Designing an antibody against a Moraxellaceae immunity protein domain

A tyrosine sits on a loop of the Immunity protein 40 domain-containing protein from Moraxellaceae, and both chains of the starting antibody Fv gather around its ring. All structures and effects on binding described here come from computation, not measurement.

Target sequence: MPIELIQDFFVLCNDEKILILGGDIYEKLQDGQFVATYDNWYYEGYNFSESIEMANIYLNKLNEENLYVSFILNN

Starting antibody: VH: EVQLVQSGAEVKKPGESLKISCKGSGYTRNNQPVGWVRQMPGKGLEWMGIIKPYDGDTRYSPSFQGQVTISADKSITTAYLQWSSLKASDTAMYYCARNDPAGYFAYWGQGTLVTVSS VL: DIVMTQTPLSSPVTLGQPASISCRSSQSLQRRSGYNGLSWLQQRPGQPPRLLIYDASDRASGVPDRFSGSGAGTDFTLKISRVEAEDVGVYYCMQMYRLLRTFGGGTKVEIK

Folding the sequences together gives this model.
Amino acid sequence: MPIELIQDFFVLCNDEKILILGGDIYEKLQDGQFVATYDNWYYEGYNFSESIEMANIYLNKLNEENLYVSFILNN
Amino acid sequence: EVQLVQSGAEVKKPGESLKISCKGSGYTRNNQPVGWVRQMPGKGLEWMGIIKPYDGDTRYSPSFQGQVTISADKSITTAYLQWSSLKASDTAMYYCARNDPAGYFAYWGQGTLVTVSS
Amino acid sequence: DIVMTQTPLSSPVTLGQPASISCRSSQSLQRRSGYNGLSWLQQRPGQPPRLLIYDASDRASGVPDRFSGSGAGTDFTLKISRVEAEDVGVYYCMQMYRLLRTFGGGTKVEIK
């Protein structure tokens, strides 16, 4: 998922009460390939709203066009 | 709390193989990348490479590509750094490191001293 | 690769006096968000590295407020307002902007 589109995904997670366990960051190369950056965050709690806020804080710091996130979800 | 415990110091001869370990405890779902850092005697820190333990996806710094192997065990609690044939220039302290929840490298192992001499 | 250049290489300091360490990157570490992907590490003699500063200016947990980080883009500074004996060691900047993290060459802080 492009990092620029994360806000629509967070609305869905809030509505569906999805726990975001963390995410891995990928870079899209000019040839269209995706490579892992090994940047990530993780959430150790059990509160849906807190997990979304932690994801939002982390991903807003990485606001770049070529960056993509793969979320790790529960449910 | 997360702790990284590395295997003990090693004294080796050139041409011997070696595999050193970094075991994580105080788990947080066991999905965190592990980085390896070399420090040659009296020198600075050098990033060697990184692995995602659960899928084995690995990236090496260019100067270490083909020189070492970074791996993880099936339990994903332990990462490894391995040489097939040690050189005297491999004499160094080796550290492992992991991200904290916020994505910063706040967790460091105690280090493994590797001495390679004839 | 992003090259990180630290100055000075050695900083002998009288106890209780300030120390200032410079780090320059070969390219900007500043994201569109305004955040800078720069960390400072402390390595005391015989110890592993310790995270001191993240995001250029934020102190890690348990780091005394005599340590402060500043800067943006390509130029960053770590300051110790009053050097104590426990501050002896080598300080490294590390870029967190691109994969395959790179370190500065280190600055040795010692009591003269």
């Amino acid at each position: 998922m492009p990092i620029e589109l994360i806000q629509d995904f967070f609305v869905l997670c809030n509505d569906e009460k999805i726990l975001i366990l963390g995410g891995d960051i990928y870079e899209k190369l000019q040839d269209g390939q995706f490579v892992a950056t090994y940047d990530n965050w993780y959430y150790e709690g059990y509160n849906f709203s807190e997990s979304i806020e932690m994801a939002n804080i982390y991903l807003n710091k990485l606001n770049e066009e070529n960056l993509y996130v793969s979320f790790i979800l529960n449910n | 709390e997360v702790q990284l415990v590395q295997s003990g110091a090693e004294v080796k001869k050139p041409g011997e193989s070696l595999k050193i370990s970094c075991k994580g405890s105080g788990y947080t779902r066991n999905n965190q990348p592990v980085g390896w850092v070399r420090q040659m005697p009296g020198k600075g820190l050098e990033w060697m490479g990184i692995i995602k333990p659960y899928d084995g996806d690995t990236r090496y710094s260019p100067s270490f590509q083909g020189q070492v192997t970074i791996s993880a065990d099936k339990s994903i609690t332990t990462a490894y750094l391995q040489w097939s044939s040690l050189k005297a220039s491999d004499t160094a302290m080796y550290y492992c490191a992991r991200n904290d929840p916020a994505g910063y490298f706040a967790y460091w192992g105690q280090g493994t001293l590797v001495t390679v001499s004839s | 690769d992003i090259v990180m250049t630290q100055t000075p290489l050695s900083s002998p300091v009288t106890l209780g006096q300030p120390a200032s360490i410079s780090c320059r990157s070969s390219q900007s570490l500043q994201r569109r968000s305004g955040y800078n992907g720069l960390s400072w590490l402390q390595q005391r003699p015989g110890q592993p590295p310790r995270l001191l500063i993240y995001d250029a200016s934020d102190r890690a947990s348990g780091v005394p407020d005599r340590f402060s980080g500043s800067g943006a883009g390509t130029d960053f500074t770590l300051k110790i307002s009053r050097v104590e004996a426990e501050d002896v060691g080598v300080y490294y900047c590390m870029q967190m902007y691109r994969l395959l993290r790179t370190f500065g060459g280190g600055t040795k802080v010692e009591i003269k």

Numbering runs sequentially along each chain, not by an antibody scheme. Each step modifies, and is compared with, the parent sequence, meaning the best design so far.

What follows from heavy-chain Tyr27Leu + Tyr54Asp + Gly103Ala? Tyr27 grazes target Glu44, Tyr54 hydrogen-bonds to target Asp24, and Gly103 lies near target Asn40 and Tyr58.

Result: The modelled interface deteriorates sharply, and no reliable binding pose emerges. The new aspartate may repel target Asp24, or the alanine may crowd its neighbors, but the effects cannot be separated.

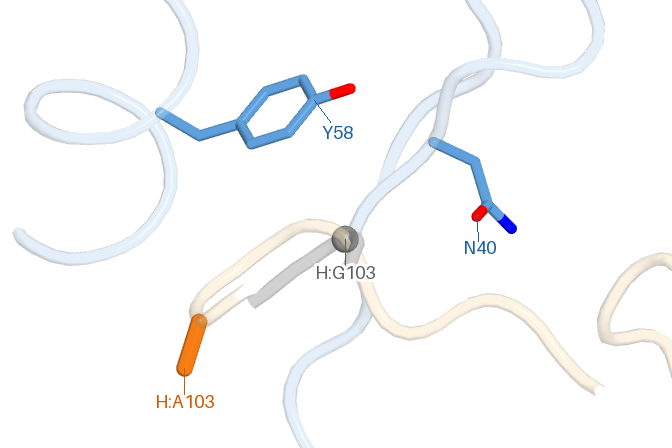
Heavy-chain Gly103Ala overlaid on the parent pose, with the old residue gray, the new one orange, and target Asn40 and Tyr58 blue. Dashes in these pictures mark polar contacts in a single prediction; the text counts only contacts that most of the models share.

Heavy-chain Arg59, in CDR-H2, rests against the target's loop tyrosine, Tyr38. How does Arg59Trp fare?

Result: It is expected to enhance affinity and is carried forward. Trp59 keeps the packing and adds a backbone hydrogen bond to target Tyr38, while light-chain Arg101 gains a bond to the backbone of target Thr37. A broad aromatic side chain plausibly gives the tyrosine a better surface to lie against.

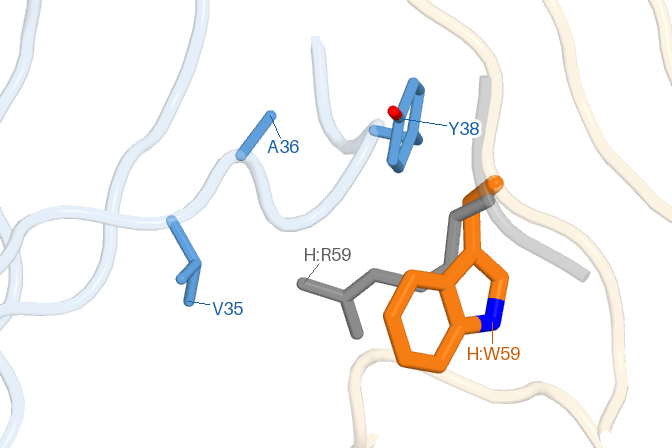
Heavy-chain Arg59Trp beside target Val35, Ala36 and Tyr38.

Nearby, heavy-chain Asp57 hydrogen-bonds to target Tyr38. What does Asp57Met do?

Result: The replacement is predicted to be strongly deleterious, leaving the antibody's placement uncertain. Methionine is longer and a poor hydrogen-bond acceptor, so it probably cannot fill aspartate's role.

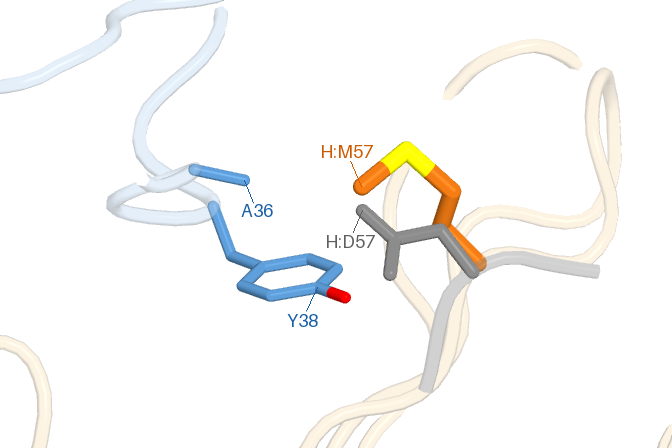
Heavy-chain Asp57Met with target Ala36 and Tyr38.

What about heavy-chain Arg29Tyr + Pro101Tyr with light-chain Tyr97Leu? Arg29 contacts target Leu21, Pro101 lies against target Tyr42 and shares a backbone hydrogen bond with it, and Tyr97 brushes target Glu64.

Result: This variant is far inferior by the score and yields no dependable pose. Losing proline's rigidity might disturb the backbone pairing of CDR-H3, although either accompanying replacement could be responsible.

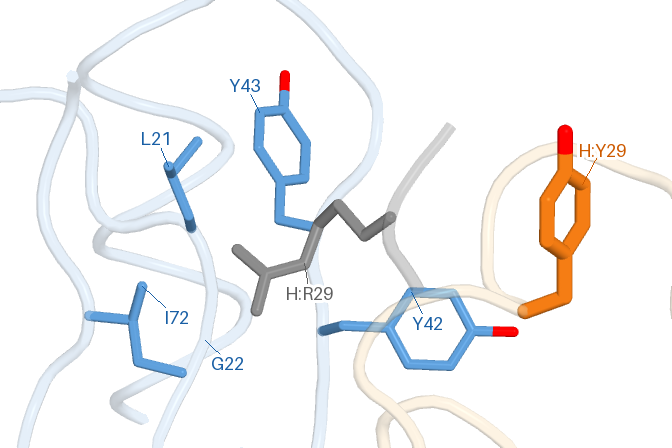
Heavy-chain Arg29Tyr overlaid on the parent pose, near target Leu21, Tyr42, Tyr43 and Ile72.

In CDR-H1, heavy-chain Gln32 hydrogen-bonds to target Asn40 and touches target Tyr42, while heavy-chain Pro33 rests on that same asparagine. How does Gln32Val + Pro33Val compare?

Result: The pair is computed to be favorable and joins the parent sequence. Val32 keeps only the contact with target Tyr42, and Val33 makes little contact. Heavy-chain Asn31 gains a hydrogen bond to the backbone of target Trp41, while heavy-chain Thr28 loses one to target Glu44. The loop may settle differently, but these contacts do not clearly explain the gain.

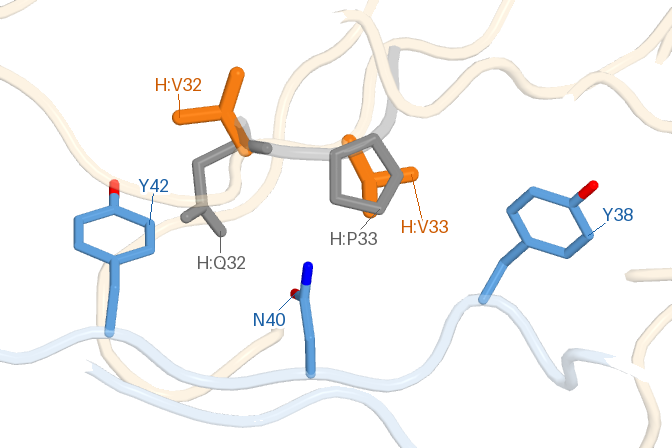
Heavy-chain Gln32Val + Pro33Val with target Tyr38, Asn40 and Tyr42.

Heavy-chain Tyr104, in CDR-H3, hydrogen-bonds to target Lys61. What happens with Tyr104Pro?

Result: It is expected to reduce affinity greatly. Pro104 makes no lasting target contact. Despite some new contacts elsewhere, heavy-chain Pro101 loses its backbone bond with target Tyr42, and light-chain Asp55 loses its salt bridge to target Lys61. Proline's constrained backbone likely distorts the loop.

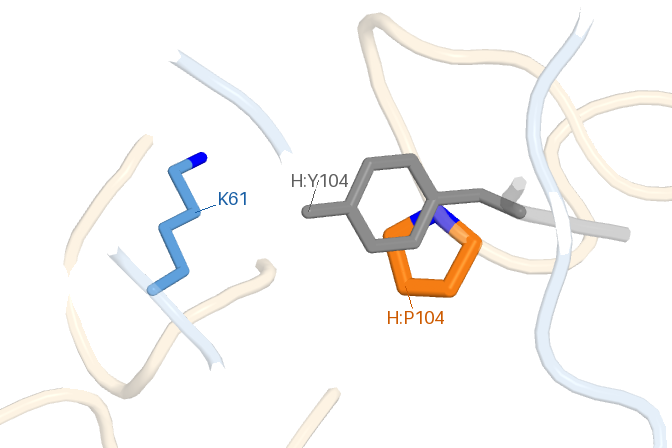
Heavy-chain Tyr104Pro with target Lys61.

How does heavy-chain Val32Gln + Tyr54Arg + Tyr104Glu perform? Val32 leans on target Tyr42, Tyr54 now lacks a consistent partner, and Tyr104 still bonds to target Lys61.

Result: The modelled interface improves, and all three replacements are kept. Glu104 forms a salt bridge with target Lys61, though light-chain Asp55 loses its own. Arg54 reaches target Ile72, and the restored Gln32 stays against target Tyr42, joined by heavy-chain Tyr27. The backbones of heavy-chain Thr28 and Arg29 also bond to target Glu44. Charge pairing and a better-seated CDR-H1 may both contribute, but no single replacement can take the credit.

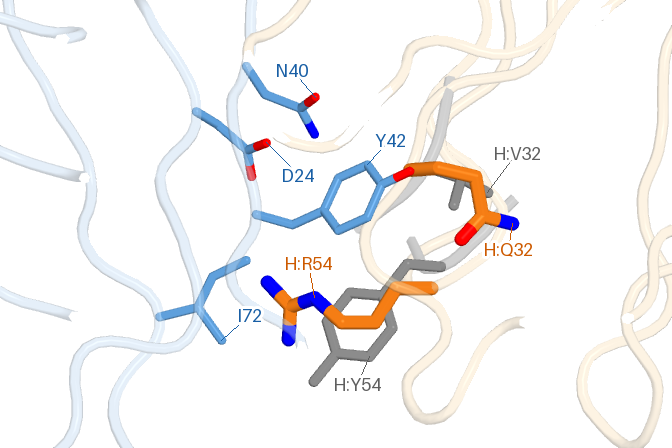
Heavy-chain Val32Gln + Tyr54Arg with target Asp24, Asn40, Tyr42 and Ile72.

Heavy-chain Tyr27 and Gln32 now touch target Tyr42, and heavy-chain Asp57 sits against target Tyr38. What comes of Tyr27Asp + Gln32Asp + Asp57Leu?

Result: The combination is computed to be unfavorable. Asp32 and Leu57 retain their packing, but Asp27 leaves target Tyr42. Heavy-chain Thr28 and Arg29 lose hydrogen bonds to target Glu44 and Tyr43, respectively, and new contacts elsewhere in CDR-H1 apparently fail to compensate.

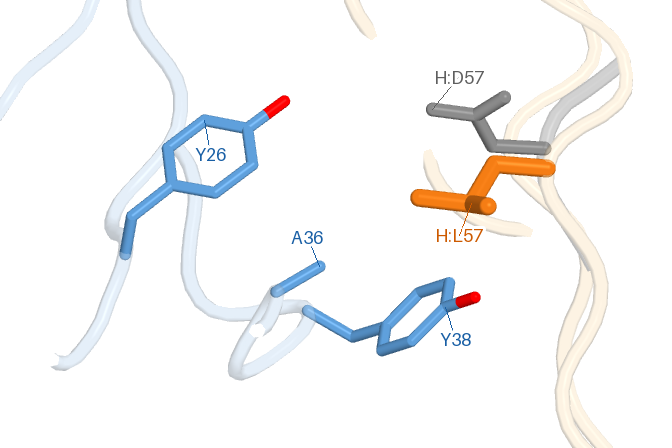
Heavy-chain Asp57Leu with target Tyr26, Ala36 and Tyr38.

What does heavy-chain Asp57Ser + Asp100Ile change? Asp57 contacts target Tyr38, whereas Asp100, in CDR-H3, only skims target Tyr42.

Result: The pair is predicted to be highly deleterious. Both positions keep similar contacts, while light-chain Arg32 loses its salt bridge to target Glu4. The contacts do not account for so large a decline.

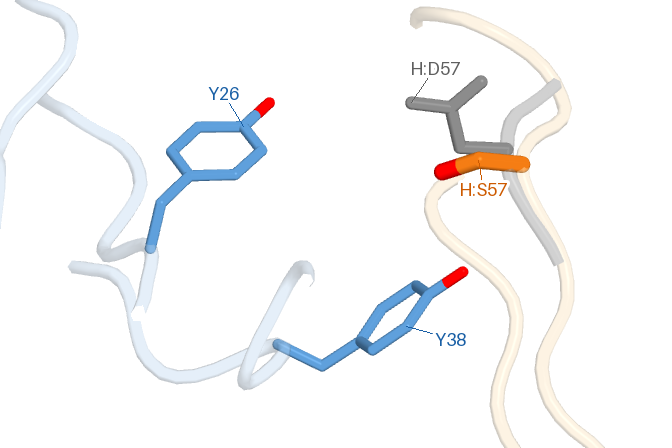
Heavy-chain Asp57Ser with target Tyr26 and Tyr38.

Heavy-chain Asn31 nestles against target Tyr42 and Ile72, and its backbone bonds to target Asn40. How does Asn31Phe fare?

Result: It is inferior by the score. Phe31 adds packing with target Leu21, but the bond to target Asn40 disappears, as does one from light-chain Arg101 to the backbone of target Tyr38. The bulky ring may gain hydrophobic contact at the cost of backbone alignment.

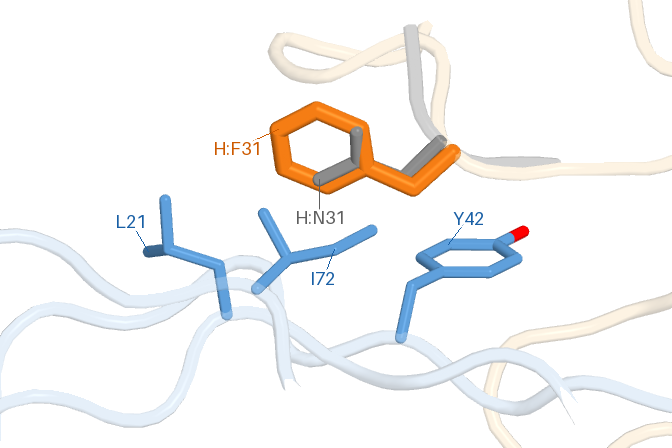
Heavy-chain Asn31Phe among target Leu21, Tyr42 and Ile72.

In CDR-L1, light-chain Arg32 forms salt bridges with target Glu4 and Glu65, and meets target Glu64 through packing and a backbone hydrogen bond. What is the effect of Arg32Lys?

Result: It is predicted to be about neutral, and the parent sequence stands. Lys32 retains the interactions with target Glu64 but not the salt bridges. Those bridges may contribute little, at least while a positive charge remains near this acidic patch.

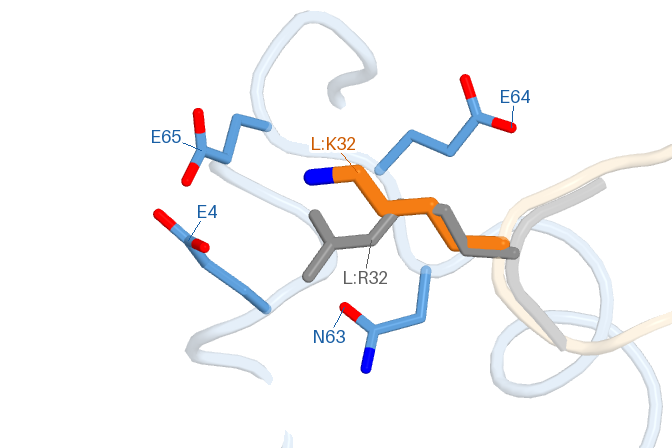
Light-chain Arg32Lys with target Glu4, Asn63, Glu64 and Glu65.

What follows from heavy-chain Trp59Thr + Asn99Glu with light-chain Ser33Ala? Trp59 lies against target Tyr38, Asn99 hydrogen-bonds to target Asn40 and Tyr42, and Ser33 touches target Lys61 and bonds to its backbone.

Result: The set is expected to reduce affinity severely, and the complex cannot be modelled with confidence. Lost aromatic surface, a charge introduced beside target Asn40 and a missing hydroxyl are all possible causes.

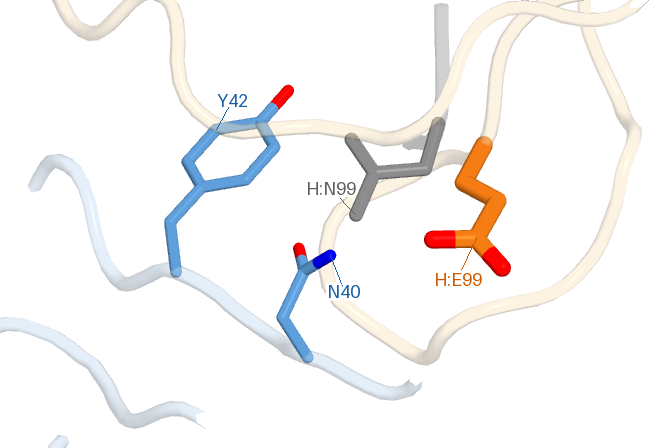
Heavy-chain Asn99Glu with target Asn40 and Tyr42.

How does heavy-chain Arg29Tyr + Gln32Leu compare? Arg29 rests on target Leu21 and bonds to the backbone of target Tyr43, Glu44 and Gly45, while Gln32 contacts target Tyr42.

Result: The modelled interface deteriorates. Leu32 preserves its packing, but Tyr29 makes only glancing contact, and heavy-chain Tyr27 and Thr28 lose their holds on target Tyr42 and Glu44. New hydrogen bonds from heavy-chain Asn31 seem insufficient to replace the network around the arginine.

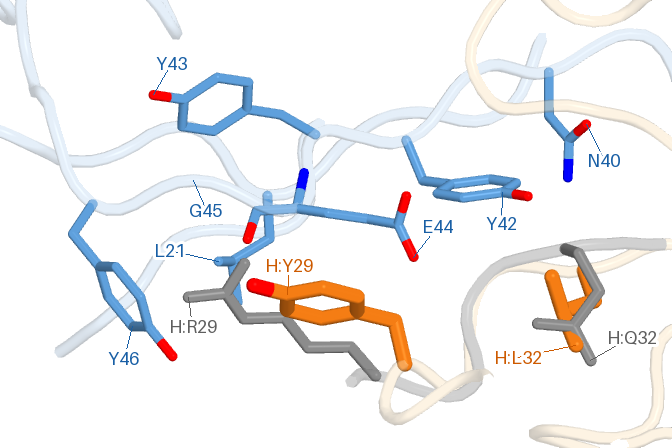
Heavy-chain Arg29Tyr + Gln32Leu with target Leu21, Asn40 and Tyr42 through Tyr46.

What happens with heavy-chain Thr28Tyr + Asp57Tyr + Asn99His? Thr28 hydrogen-bonds to target Glu44, Asp57 touches target Tyr38, and Asn99 bonds to target Asn40 and Tyr42.

Result: This step is computed to be very unfavorable, with no trustworthy pose. Each replacement puts a ring where a compact polar side chain sits, so crowding and broken hydrogen bonds are plausible.

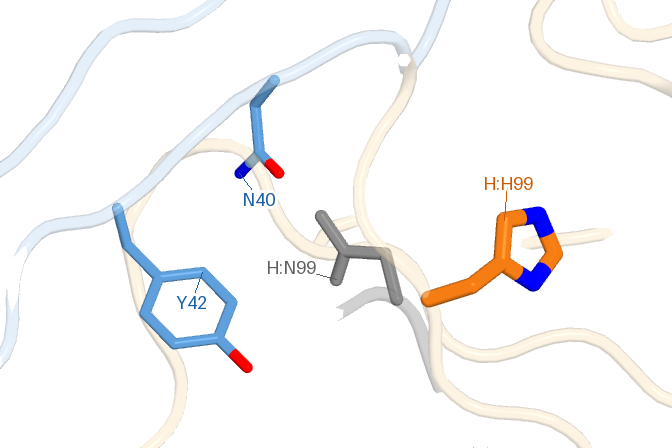
Heavy-chain Asn99His overlaid on the parent pose, beside target Asn40 and Tyr42.

Heavy-chain Asp100 has only marginal contact with target Tyr42. What does Asp100Ser do?

Result: It is roughly equivalent by the score and is not adopted. Ser100 remains peripheral. Heavy-chain Arg98 gains a hydrogen bond to target Tyr42 as heavy-chain Tyr27 loses its packing there. The bridge from light-chain Arg32 to target Glu4 also goes, suggesting that its loss does not explain the decline with heavy-chain Asp57Ser + Asp100Ile.

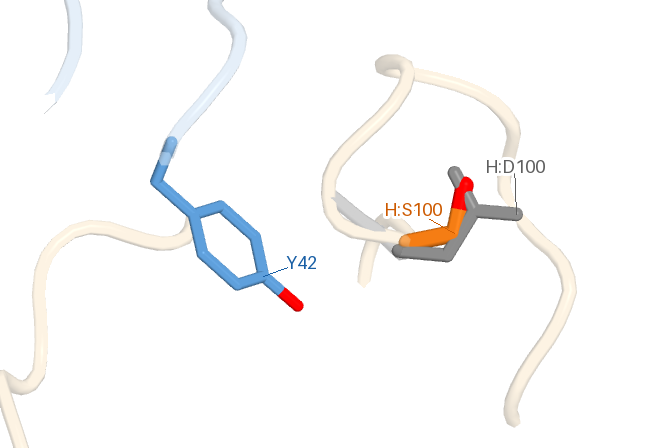
Heavy-chain Asp100Ser with target Tyr42.

The best design overall carries heavy-chain Pro33Val + Tyr54Arg + Arg59Trp + Tyr104Glu and an unchanged light chain. It is far superior to the start by the score, and its interface is modelled with confidence.

Final antibody: VH: EVQLVQSGAEVKKPGESLKISCKGSGYTRNNQVVGWVRQMPGKGLEWMGIIKPRDGDTWYSPSFQGQVTISADKSITTAYLQWSSLKASDTAMYYCARNDPAGEFAYWGQGTLVTVSS VL: DIVMTQTPLSSPVTLGQPASISCRSSQSLQRRSGYNGLSWLQQRPGQPPRLLIYDASDRASGVPDRFSGSGAGTDFTLKISRVEAEDVGVYYCMQMYRLLRTFGGGTKVEIK

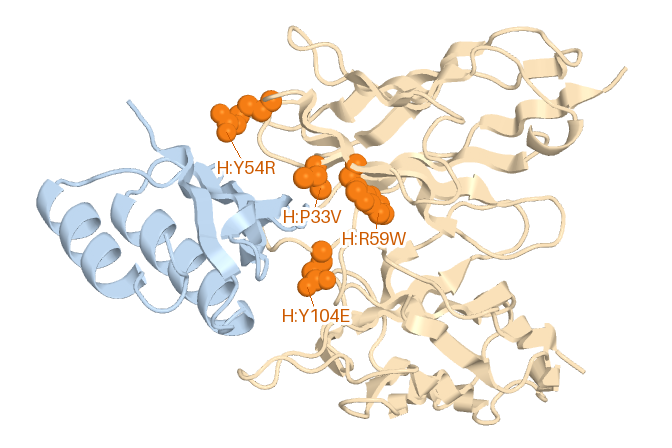
The final complex, with the target pale blue, the binder pale orange, and side chains that differ from the start as orange spheres.

The predictions favor surrounding target Tyr38 with an aromatic heavy-chain Trp59 and a short, polar Asp57, supported by heavy-chain Ile50 and Lys52 and light-chain Leu99. Along target Asn40 to Gly45, they favor hydrogen bonding by heavy-chain Thr28, Arg29, Asn31 and Asn99, with Pro101 pairing backbone to backbone, although much of that evidence comes from combined replacements. Heavy-chain Val33 and Arg54 likewise belong to favorable combinations without being tested alone.

The favored models also match charges: heavy-chain Glu104 faces target Lys61, heavy-chain Lys52 faces target Asp24, and light-chain Arg101 faces target Asp39. Light-chain position 32 accepts arginine or lysine, and heavy-chain position 100 accepts aspartate or serine. On the heavy chain, the predictions argue against proline at 104, methionine at 57 and phenylalanine at 31, and more tentatively against trading other hydrogen-bonding side chains for bulky rings.